# Reading a Nanobody Interface, One Replacement at a Time

A histidine sits in the middle of this target site, with an arginine beside it in the sequence and a second arginine close by in the fold. The target is a histidine phosphatase family protein from Weeksellaceae, and enzymes of this family are named for a histidine that carries phosphate during catalysis. The binder is a nanobody, a single antibody domain that meets its target mainly through three loops. Every structure and every binding outcome below is computed from models, not measured in a laboratory, so each one is a prediction.

Target sequence: MKNLFLMRHAKSKWNENVSDQFRSITEIGEFKTKKIANYIHQNFELKFDKIFSSKAVRAKETSLLVKPILFPNQTIHIEDDLYTFSHYLLDKWIRNLDNELQNVLIFGHNPAFTDITNQLGNDMIYNLSTSGFVWIQFDSDDWKSIQKGKTIKIILPKEIK

Starting nanobody sequence: EVKLVESGGGLVQPGGSLRLSCAASGSIFLFISMGWYRQTPGKQRDLVADIGSDGKPYYGDSVKGRFTISRDNTKNTVYLQMNSLKPEDTAVYYCYGVDSGENRYWGQGTQVTVSS

The two are predicted to dock like this:
């Protein structure tokens, strides 16, 4: 059984003097990210085998805010190929995951994350907002052969007090 | 309003070449990603090529080595050089762009037909 966890990066600044990769998160984004991470911590007992992040600054910063709350003793692995906006490329990356990994958390980007949620899960969404969290479970022993899975939870910041 | 306009499609013999272009018009901003999908009737859109604002390209497996994607950030335009065309490359080619808010935009599509 495989579990895929997605978190879209936090709300980011519009800094016209830096390339997209180096845009950082806002204070509101930080607040919402901590709120959603605390909610997950309080309501679920999640264990991750490995945590990956896009190389984009906004994704790395989001993962560092979540780490002390959800996975304080685990390393975040930076993946160049997770800096993608294409669900086609993201799907390819997911299917190449090591099969000894059962529970994988990734930090990344739309529209890839919204599209992957709709492609691989059984709950359709219009948009995965910033800091949004998705949990999809697959009845498979092999990442390469995963079929449409069960969407266990979608958590959006606007849905939490 | 942002519009993506494709050009360069048409009829070509197997082994031939075509160059597609796609220009953004309207409220101009730099796309963080641009690229091409293609679709044959009755099938889902397949990724052809993608290129970020940093110029790093990605290719679908069926076109790697034959197609080259490039972009001109000053014109907010993406190009697809298609060489060694095969009948299997016959499709409608759709341009897309992703803005800095991570919203996706599609062009109307341009027909490419590879036929002897």
């Amino acid at each position: 059984m495989k579990n895929l966890f997605l978190m879209r990066h936090a709300k980011s600044k519009w800094n016209e003097n830096v390339s997209d990769q180096f845009r950082s998160i806002t204070e509101i984004g930080e607040f919402k990210t901590k709120k959603i991470a605390n909610y997950i911590h309080q309501n679920f007992e999640l264990k991750f085998d490995k945590i990956f992040s896009s190389k984009a600054v906004r994704a790395k910063e989001t993962s560092l805010l979540v780490k002390p709350i959800l996975f304080p003793n685990q390393t975040i692995h930076i993946e160049d190929d997770l800096y993608t906006f294409s669900h086609y490329l993201l799907d390819k990356w997911i299917r190449n995951l090591d099969n000894e990994l059962q529970n994988v958390l990734i930090f990344g980007h739309n529209p890839a994350f919204t599209d992957i949620t709709n492609q691989l899960g059984n709950d359709m969404i219009y948009n995965l907002s910033t800091s949004g969290f998705v949990w999809i479970q697959f009845d498979s022993d092999d990442w390469k052969s995963i079929q449409k899975g069960k969407t266990i939870k979608i958590i959006l910041p606007k849905e939490i007090k | 309003e942002v519009k993506l306009v494709e050009s360069g499609g048409g009829l070509v013999q197997p082994g031939g070449s075509l160059r597609l272009s796609c220009a953004a018009s309207g409220s101009i901003f730099l796309f963080i990603s641009m690229g091409w999908y293609r679709q044959t009737p009755g099938k889902q859109r397949d990724l052809v090529a993608d290129i970020g604002s940093d110029g790093k390209p990605y290719y679908g497996d069926s076109v790697k080595g034959r197609f080259t994607i490039s972009r001109d950030n000053t014109k907010n335009t993406v190009y697809l050089q298609m060489n060694s065309l095969k009948p299997e490359d016959t499709a409608v080619y759709y341009c897309y762009g992703v803005d800095s808010g991570e919203n996706r935009y599609w062009g109307q599509g341009t027909q490419v037909t590879v036929s002897s």

Residues are numbered sequentially along each chain as shown, not by an antibody numbering scheme.

In the starting model, the nanobody's third loop enters the pocket. Its Glu102 forms salt bridges with target Arg8 and Arg58, hydrogen bonds with target His9 and His109, and a further hydrogen bond with the backbone of target Asn110. Nearby, binder Val98 lies against target Phe85 and Pro111, while binder Arg104 pairs with target Asp115. The first loop places Ile32 and Ser33 against target Phe85. On the other side, binder Tyr58, in the second loop, and Leu47, in the framework, rest on target Leu89, and framework Asp61 pairs with target Lys92.

Each design below changes one or two binder residues in the best design so far. Before reading past the first sentence of each, try to guess how it fares.

## Design 1: Ile32Gly/Val98Thr

This design replaces Ile32 in the first loop with glycine and Val98 in the third loop with threonine. Together the replacements are predicted to be severely damaging, and the starting nanobody remains the best design so far.

Before the change, Ile32 touches target Asp20 and Phe85, and Val98 touches target Phe85 and Pro111. Afterwards the model no longer settles on a reliable placement, so no new contacts can be read. A likely reason is the loss of nonpolar surface facing Phe85, since glycine has no side chain and threonine is more polar than valine. The pair cannot show how much each replacement contributes.

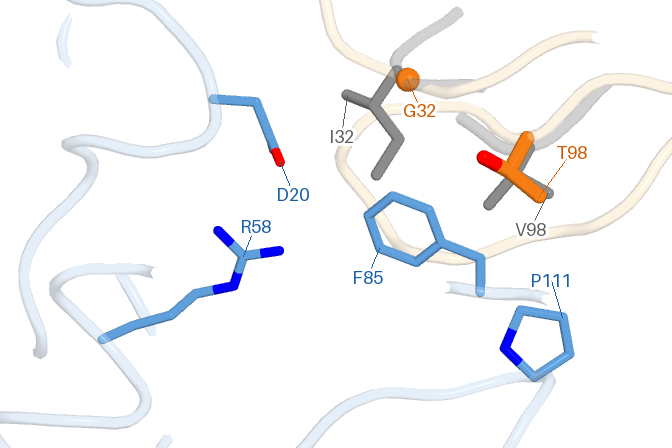
Close-up of Ile32Gly and Val98Thr with target Asp20, Arg58, Phe85 and Pro111; the old side chains are gray, the new ones orange and the target's residues blue. In every panel, a dashed line is a polar contact in that particular model; some don't hold up in repeat predictions, and the text doesn't count them.

## Design 2: Arg104Met

Here Arg104, late in the third loop, becomes methionine. The replacement is predicted to destabilize the complex greatly, and it is not kept.

Arg104 does two things in the starting model: it lies against target Pro111 and forms a salt bridge with target Asp115. Methionine is also long and flexible, and it keeps the Pro111 contact. It carries no charge, however, so the link to Asp115 disappears. The loss of that charge pairing probably accounts for much of the predicted harm.

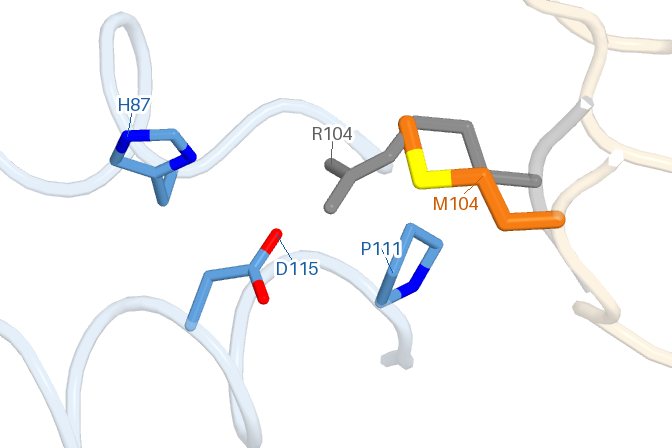
Close-up of Arg104Met with target His87, Pro111 and Asp115.

## Design 3: Gly101Ser/Glu102Arg

Two neighbors at the tip of the third loop change together: Gly101 to serine and Glu102 to arginine. Binding is predicted to be drastically impaired, so neither replacement is carried forward.

Gly101 has only marginal contact with target Arg8 and Trp14, whereas Glu102 holds the dense network around Arg8, Arg58, His9, His109 and Asn110. With both changed, the model gives no dependable placement. The reversal of charge at position 102 is a plausible cause, because it sets a positive side chain before two positive target arginines. Still, the serine came along too, and its share is unknown.

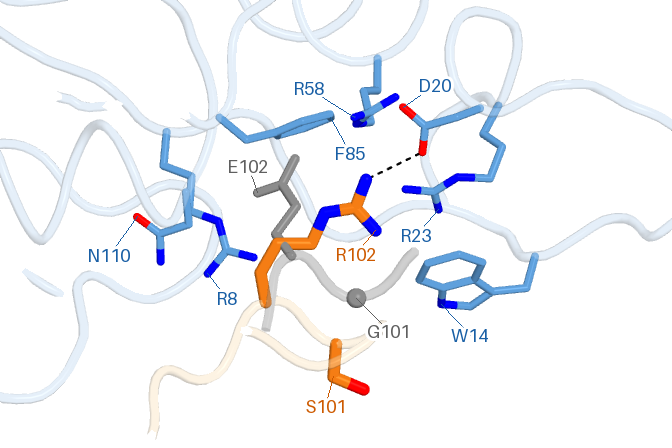
Close-up of Gly101Ser and Glu102Arg with target Arg8, Trp14, Asp20, Arg23, Arg58, Phe85 and Asn110.

## Design 4: Glu102Asp

Glu102 becomes aspartate, which has the same negative charge on a side chain one carbon shorter. This small replacement is predicted to bind far more weakly, and the starting nanobody stays in place.

Glutamate reaches both target arginines, both target histidines and the backbone of target Asn110. With aspartate, the modelled complex loses its trustworthy arrangement, and none of those contacts can be confirmed. Since charge is unchanged, the shorter reach is the likely problem. Negative charge alone does not appear to be enough here.

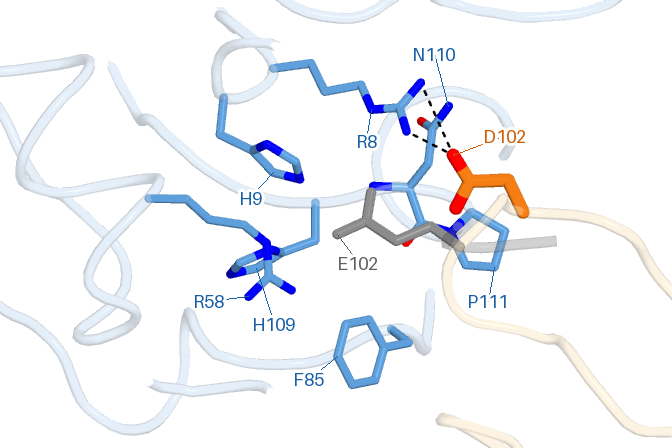
Close-up of Glu102Asp with target Arg8, His9, Arg58, Phe85, His109, Asn110 and Pro111.

## Design 5: Ile32Val

Ile32 in the first loop becomes valine, a slightly smaller nonpolar residue. The replacement is predicted to be tolerated, with affinity about the same. It brings no gain, so isoleucine is retained.

The contacts agree with that result. Isoleucine touches target Asp20 and Phe85, and valine touches the same two residues. Both side chains are branched and nonpolar, which probably explains why one can stand in for the other beside Phe85.

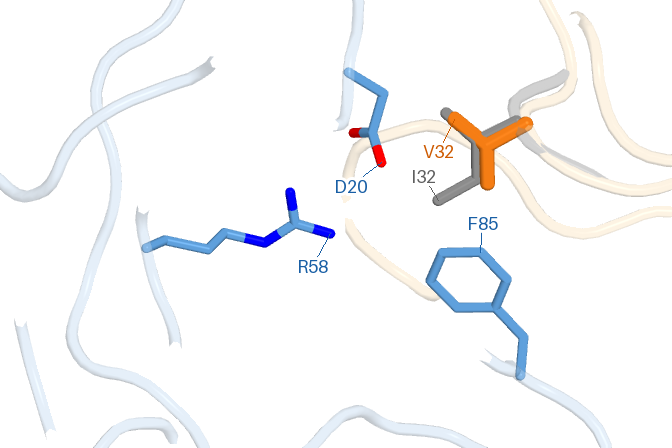
Close-up of Ile32Val with target Asp20, Arg58 and Phe85.

## Design 6: Tyr58Ile

In the second loop, Tyr58 becomes isoleucine. Predicted binding hardly moves, and tyrosine stays in the best design so far.

Tyr58 rests on target Leu89, a nonpolar residue on a helix at the edge of the site. Isoleucine keeps that contact. The aromatic ring therefore seems dispensable at this position, presumably because another nonpolar side chain can also cover a leucine.

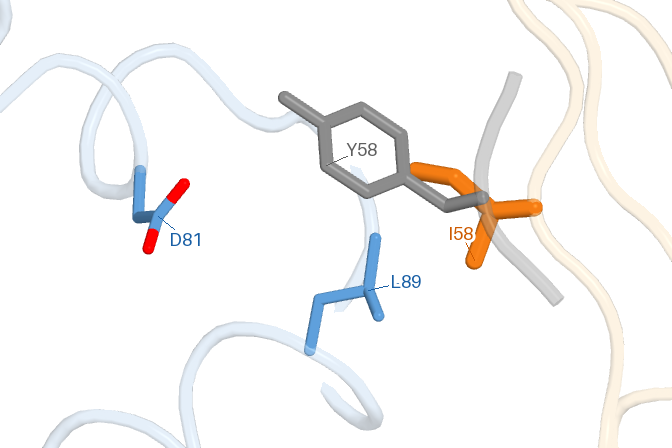
Close-up of Tyr58Ile with target Asp81 and Leu89.

## Design 7: Glu102Gln

Glu102 becomes glutamine, which is nearly the same size and shape but uncharged. The replacement is expected to reduce affinity severely, and glutamate is kept.

Glutamine can still form hydrogen bonds, but it cannot form salt bridges with target Arg8 and Arg58. The model again fails to find a convincing placement, so the fate of the individual hydrogen bonds is unclear. With size almost constant, the missing negative charge is the likeliest reason. Set beside the aspartate design, this suggests that position 102 needs both the charge and the length of glutamate.

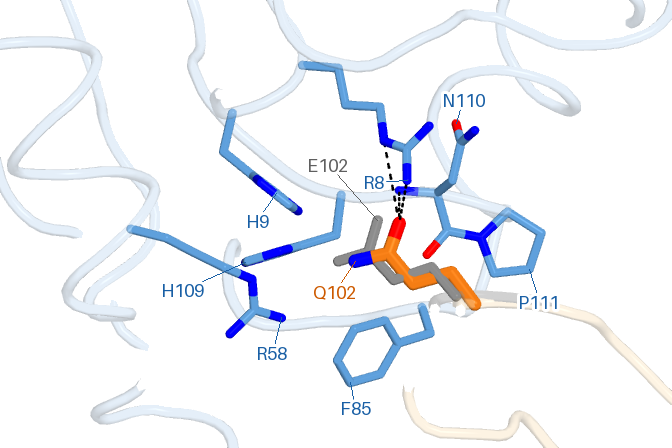
Close-up of Glu102Gln with target Arg8, His9, Arg58, Phe85, His109, Asn110 and Pro111.

## Design 8: Ile32Met/Ser100Val

This design joins Ile32Met in the first loop with Ser100Val in the third. The combination is predicted to be highly damaging, and both positions keep their original residues.

The contacts offer no explanation. Methionine still touches target Asp20 and Phe85, as isoleucine does. Valine still lies against target Trp14, and the backbone at position 100 still hydrogen-bonds to target Arg23. Whatever drives the prediction is not visible in this inventory, and the two replacements cannot be separated. An unchanged contact list does not guarantee unchanged predicted affinity.

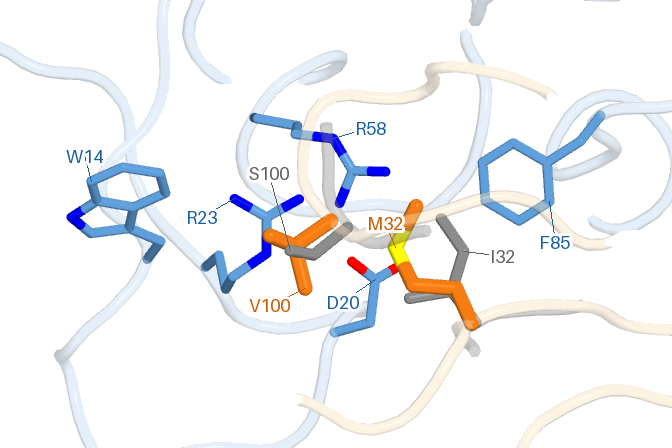
Close-up of Ile32Met and Ser100Val with target Trp14, Asp20, Arg23, Arg58 and Phe85.

## Design 9: Tyr58Asn

Position 58 changes again, this time from tyrosine to asparagine. The replacement is predicted to improve binding, so Asn58 is carried forward in the new best design so far.

Asparagine is smaller than tyrosine and has no ring, yet it keeps the contact with target Leu89. That explains why the change might be tolerated, but not why it is predicted to help. Isoleucine keeps the same contact without a gain, so covering Leu89 cannot be the whole story.

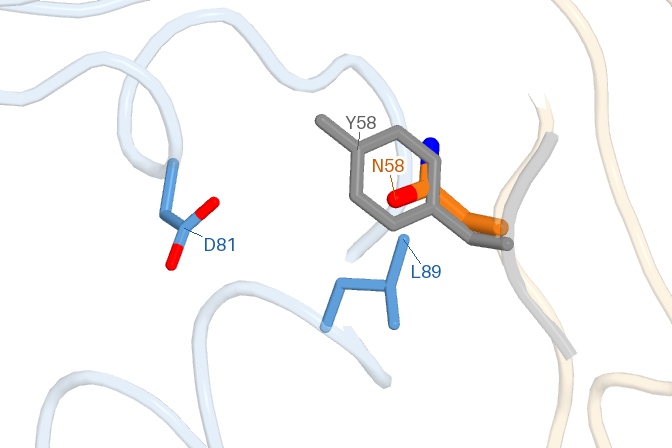
Close-up of Tyr58Asn with target Asp81 and Leu89.

## Design 10: Val98Tyr

With Asn58 in place, Val98 in the third loop becomes tyrosine. The replacement is predicted to destabilize the complex severely, and valine remains.

Val98 fits against target Phe85 and Pro111. Tyrosine might seem a natural partner for a phenylalanine, but the model finds no reliable placement with it. Its much greater bulk is the probable obstacle, as this part of the interface is already occupied by a compact side chain.

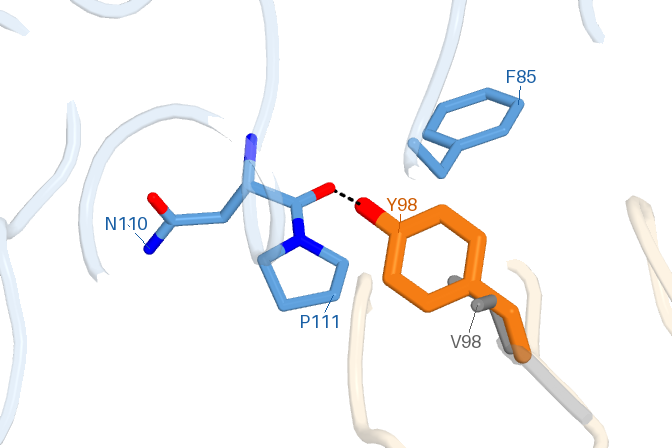
Close-up of Val98Tyr with target Phe85, Asn110 and Pro111.

## Design 11: Ser33Tyr/Tyr96Thr

Ser33 in the first loop becomes tyrosine while Tyr96 in the third loop becomes threonine. The pair is predicted to bind more weakly, a plain loss though not a collapse, and neither replacement is kept.

Tyr33 still touches target Phe85, as Ser33 does. At position 96, the original tyrosine side chain hydrogen-bonds to the backbone of Phe85, and the shorter threonine makes no lasting contact with the target. That lost hydrogen bond may contribute, but the larger residue at position 33 may matter as well.

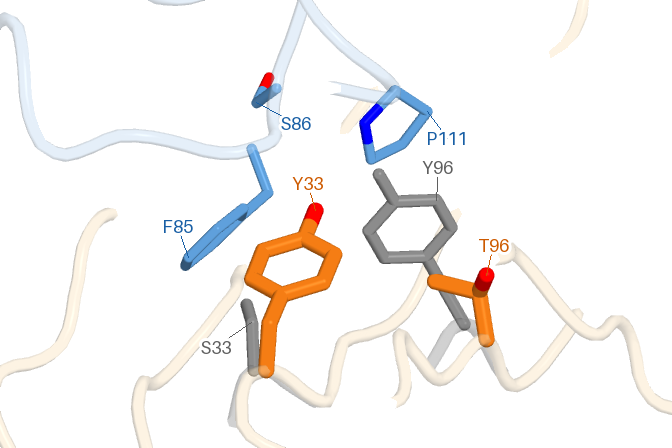
Close-up of Ser33Tyr and Tyr96Thr with target Phe85, Ser86 and Pro111.

## Design 12: Val98Thr

Val98 becomes threonine, now without any partner replacement. Binding is predicted to be clearly impaired, and valine is retained.

Threonine is close to valine in size and still touches target Phe85, but its contact with target Pro111 is gone. Its added polarity is a reasonable explanation beside these nonpolar neighbors. This design shows that Val98Thr is predicted to be harmful alone, though less so than when joined with Ile32Gly in the original background.

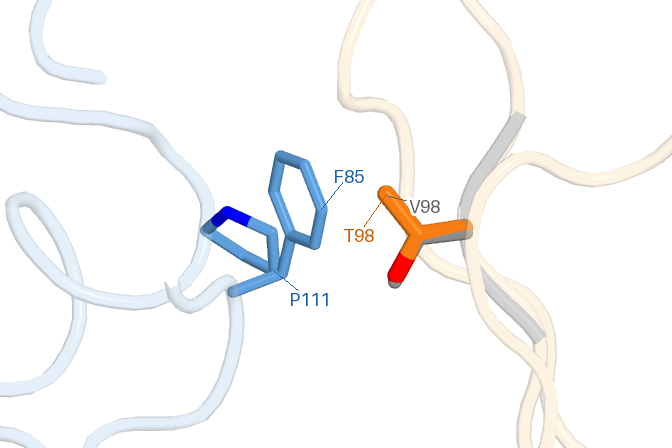
Close-up of Val98Thr with target Phe85 and Pro111.

## Design 13: Tyr96Arg

Tyr96 in the third loop becomes arginine. The replacement is expected to enhance affinity, and Arg96 joins Asn58 in the best design so far.

Both side chains hydrogen-bond to the backbone of target Phe85. Arginine, long and polar, evidently can preserve the link in the model. The bond is present before and after, however, so it does not account for the predicted gain, whose source the contacts leave open.

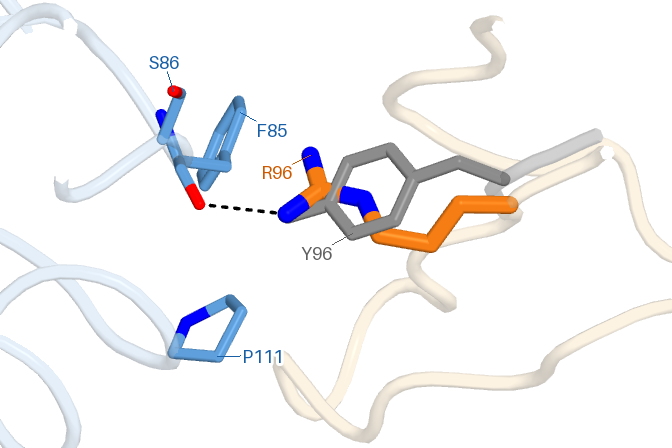
Close-up of Tyr96Arg with target Phe85, Ser86 and Pro111.

## Design 14: Phe29Ala/Gly52Leu

Phe29 in the first loop becomes alanine, and Gly52 in the second loop becomes leucine. Together they are predicted to be advantageous, and both are carried forward.

Position 29 has no lasting contact with the target before or after. Position 52 does change: glycine makes no steady contact, whereas leucine lies against target Tyr83 and Phe85. Added nonpolar surface beside two aromatic residues is a plausible source of the improvement. Even so, the replacements were made together, and a contribution from Phe29Ala cannot be excluded.

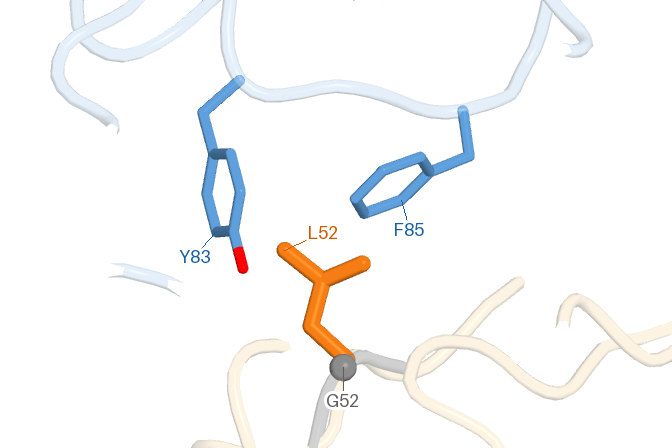
Close-up of Gly52Leu with target Tyr83 and Phe85.

## Design 15: Lys56Val/Glu102Arg

Lys56 in the second loop becomes valine, and Glu102 becomes arginine. The pair is predicted to be profoundly damaging, and the best design so far is unchanged.

In that design, Lys56 forms a salt bridge with target Asp81, and Glu102 keeps its network in the arginine and histidine pocket. The altered model has no dependable placement. Valine cannot pair with Asp81, and Arg102 brings positive charge toward target Arg8 and Arg58, so lost and opposed charges are the likely trouble. The design does not reveal how much Lys56 matters alone.

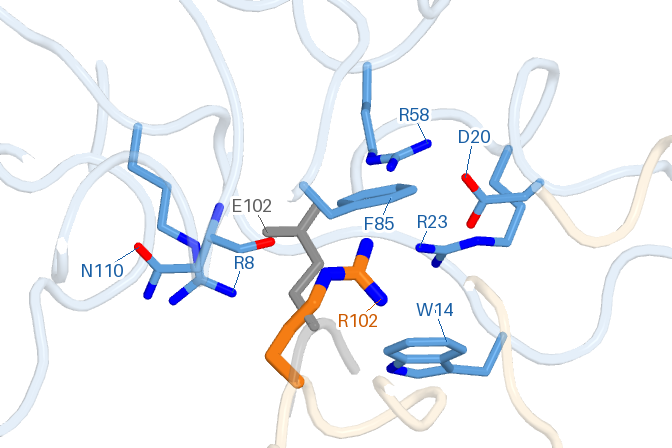
Close-up of Glu102Arg with target Arg8, Trp14, Asp20, Arg23, Arg58, Phe85 and Asn110.

## The best design overall

The best design overall is the one produced by Phe29Ala/Gly52Leu. It carries four replacements relative to the start: Phe29Ala, Gly52Leu, Tyr58Asn and Tyr96Arg. It is predicted to bind much more tightly than the starting nanobody, and its modelled interface is confident.

Final nanobody sequence: EVKLVESGGGLVQPGGSLRLSCAASGSIALFISMGWYRQTPGKQRDLVADILSDGKPNYGDSVKGRFTISRDNTKNTVYLQMNSLKPEDTAVYYCRGVDSGENRYWGQGTQVTVSS

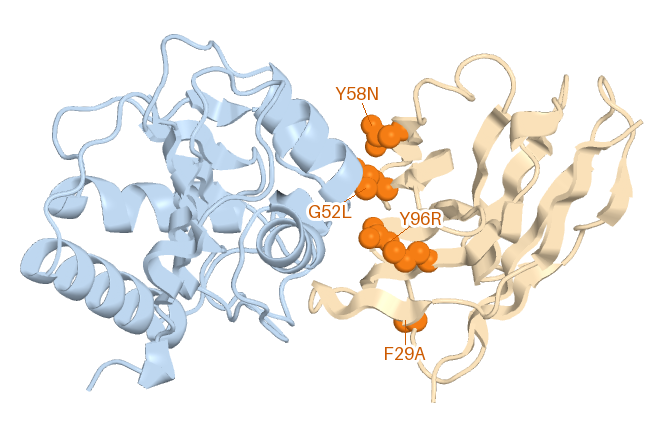
The whole final complex, with the target in pale blue, the binder in pale orange and the side chains that differ from the start as orange spheres.

## What this target wants from a binder

The predictions favor a glutamate at binder position 102 above all. It faces target Arg8, Arg58, His9 and His109, where aspartate seems too short and glutamine lacks the charge. Arginine fared badly there in both designs that contained it, each time with a partner replacement.

Around that center, they favor a compact nonpolar residue at position 98, against target Phe85 and Pro111. Threonine is predicted to weaken binding and tyrosine to disrupt it. Position 32 appears to accept isoleucine or valine; glycine and methionine appeared only in damaging pairs, so their own effects remain uncertain.

Charge also matters toward the edges. The predictions favor a positive residue at position 104 to meet target Asp115, as methionine's contact with Pro111 does not compensate. Lys56 facing Asp81 and Asp61 facing Lys92 look worth keeping, though neither was tested alone.

Elsewhere there is room to improve. Position 96 favors a side chain able to hydrogen-bond to the backbone of Phe85, with arginine predicted to surpass tyrosine. Position 58 favors asparagine, while tyrosine and isoleucine are about equal. Leucine at position 52 looks promising beside Tyr83 and Phe85, with the caution that it arrived with Phe29Ala.

The changes to avoid, on these predictions, are those that remove or reverse charge in the central pocket, or put polarity or bulk at position 98. Contacts are a useful guide, but some predicted gains and losses here occur with no change in them.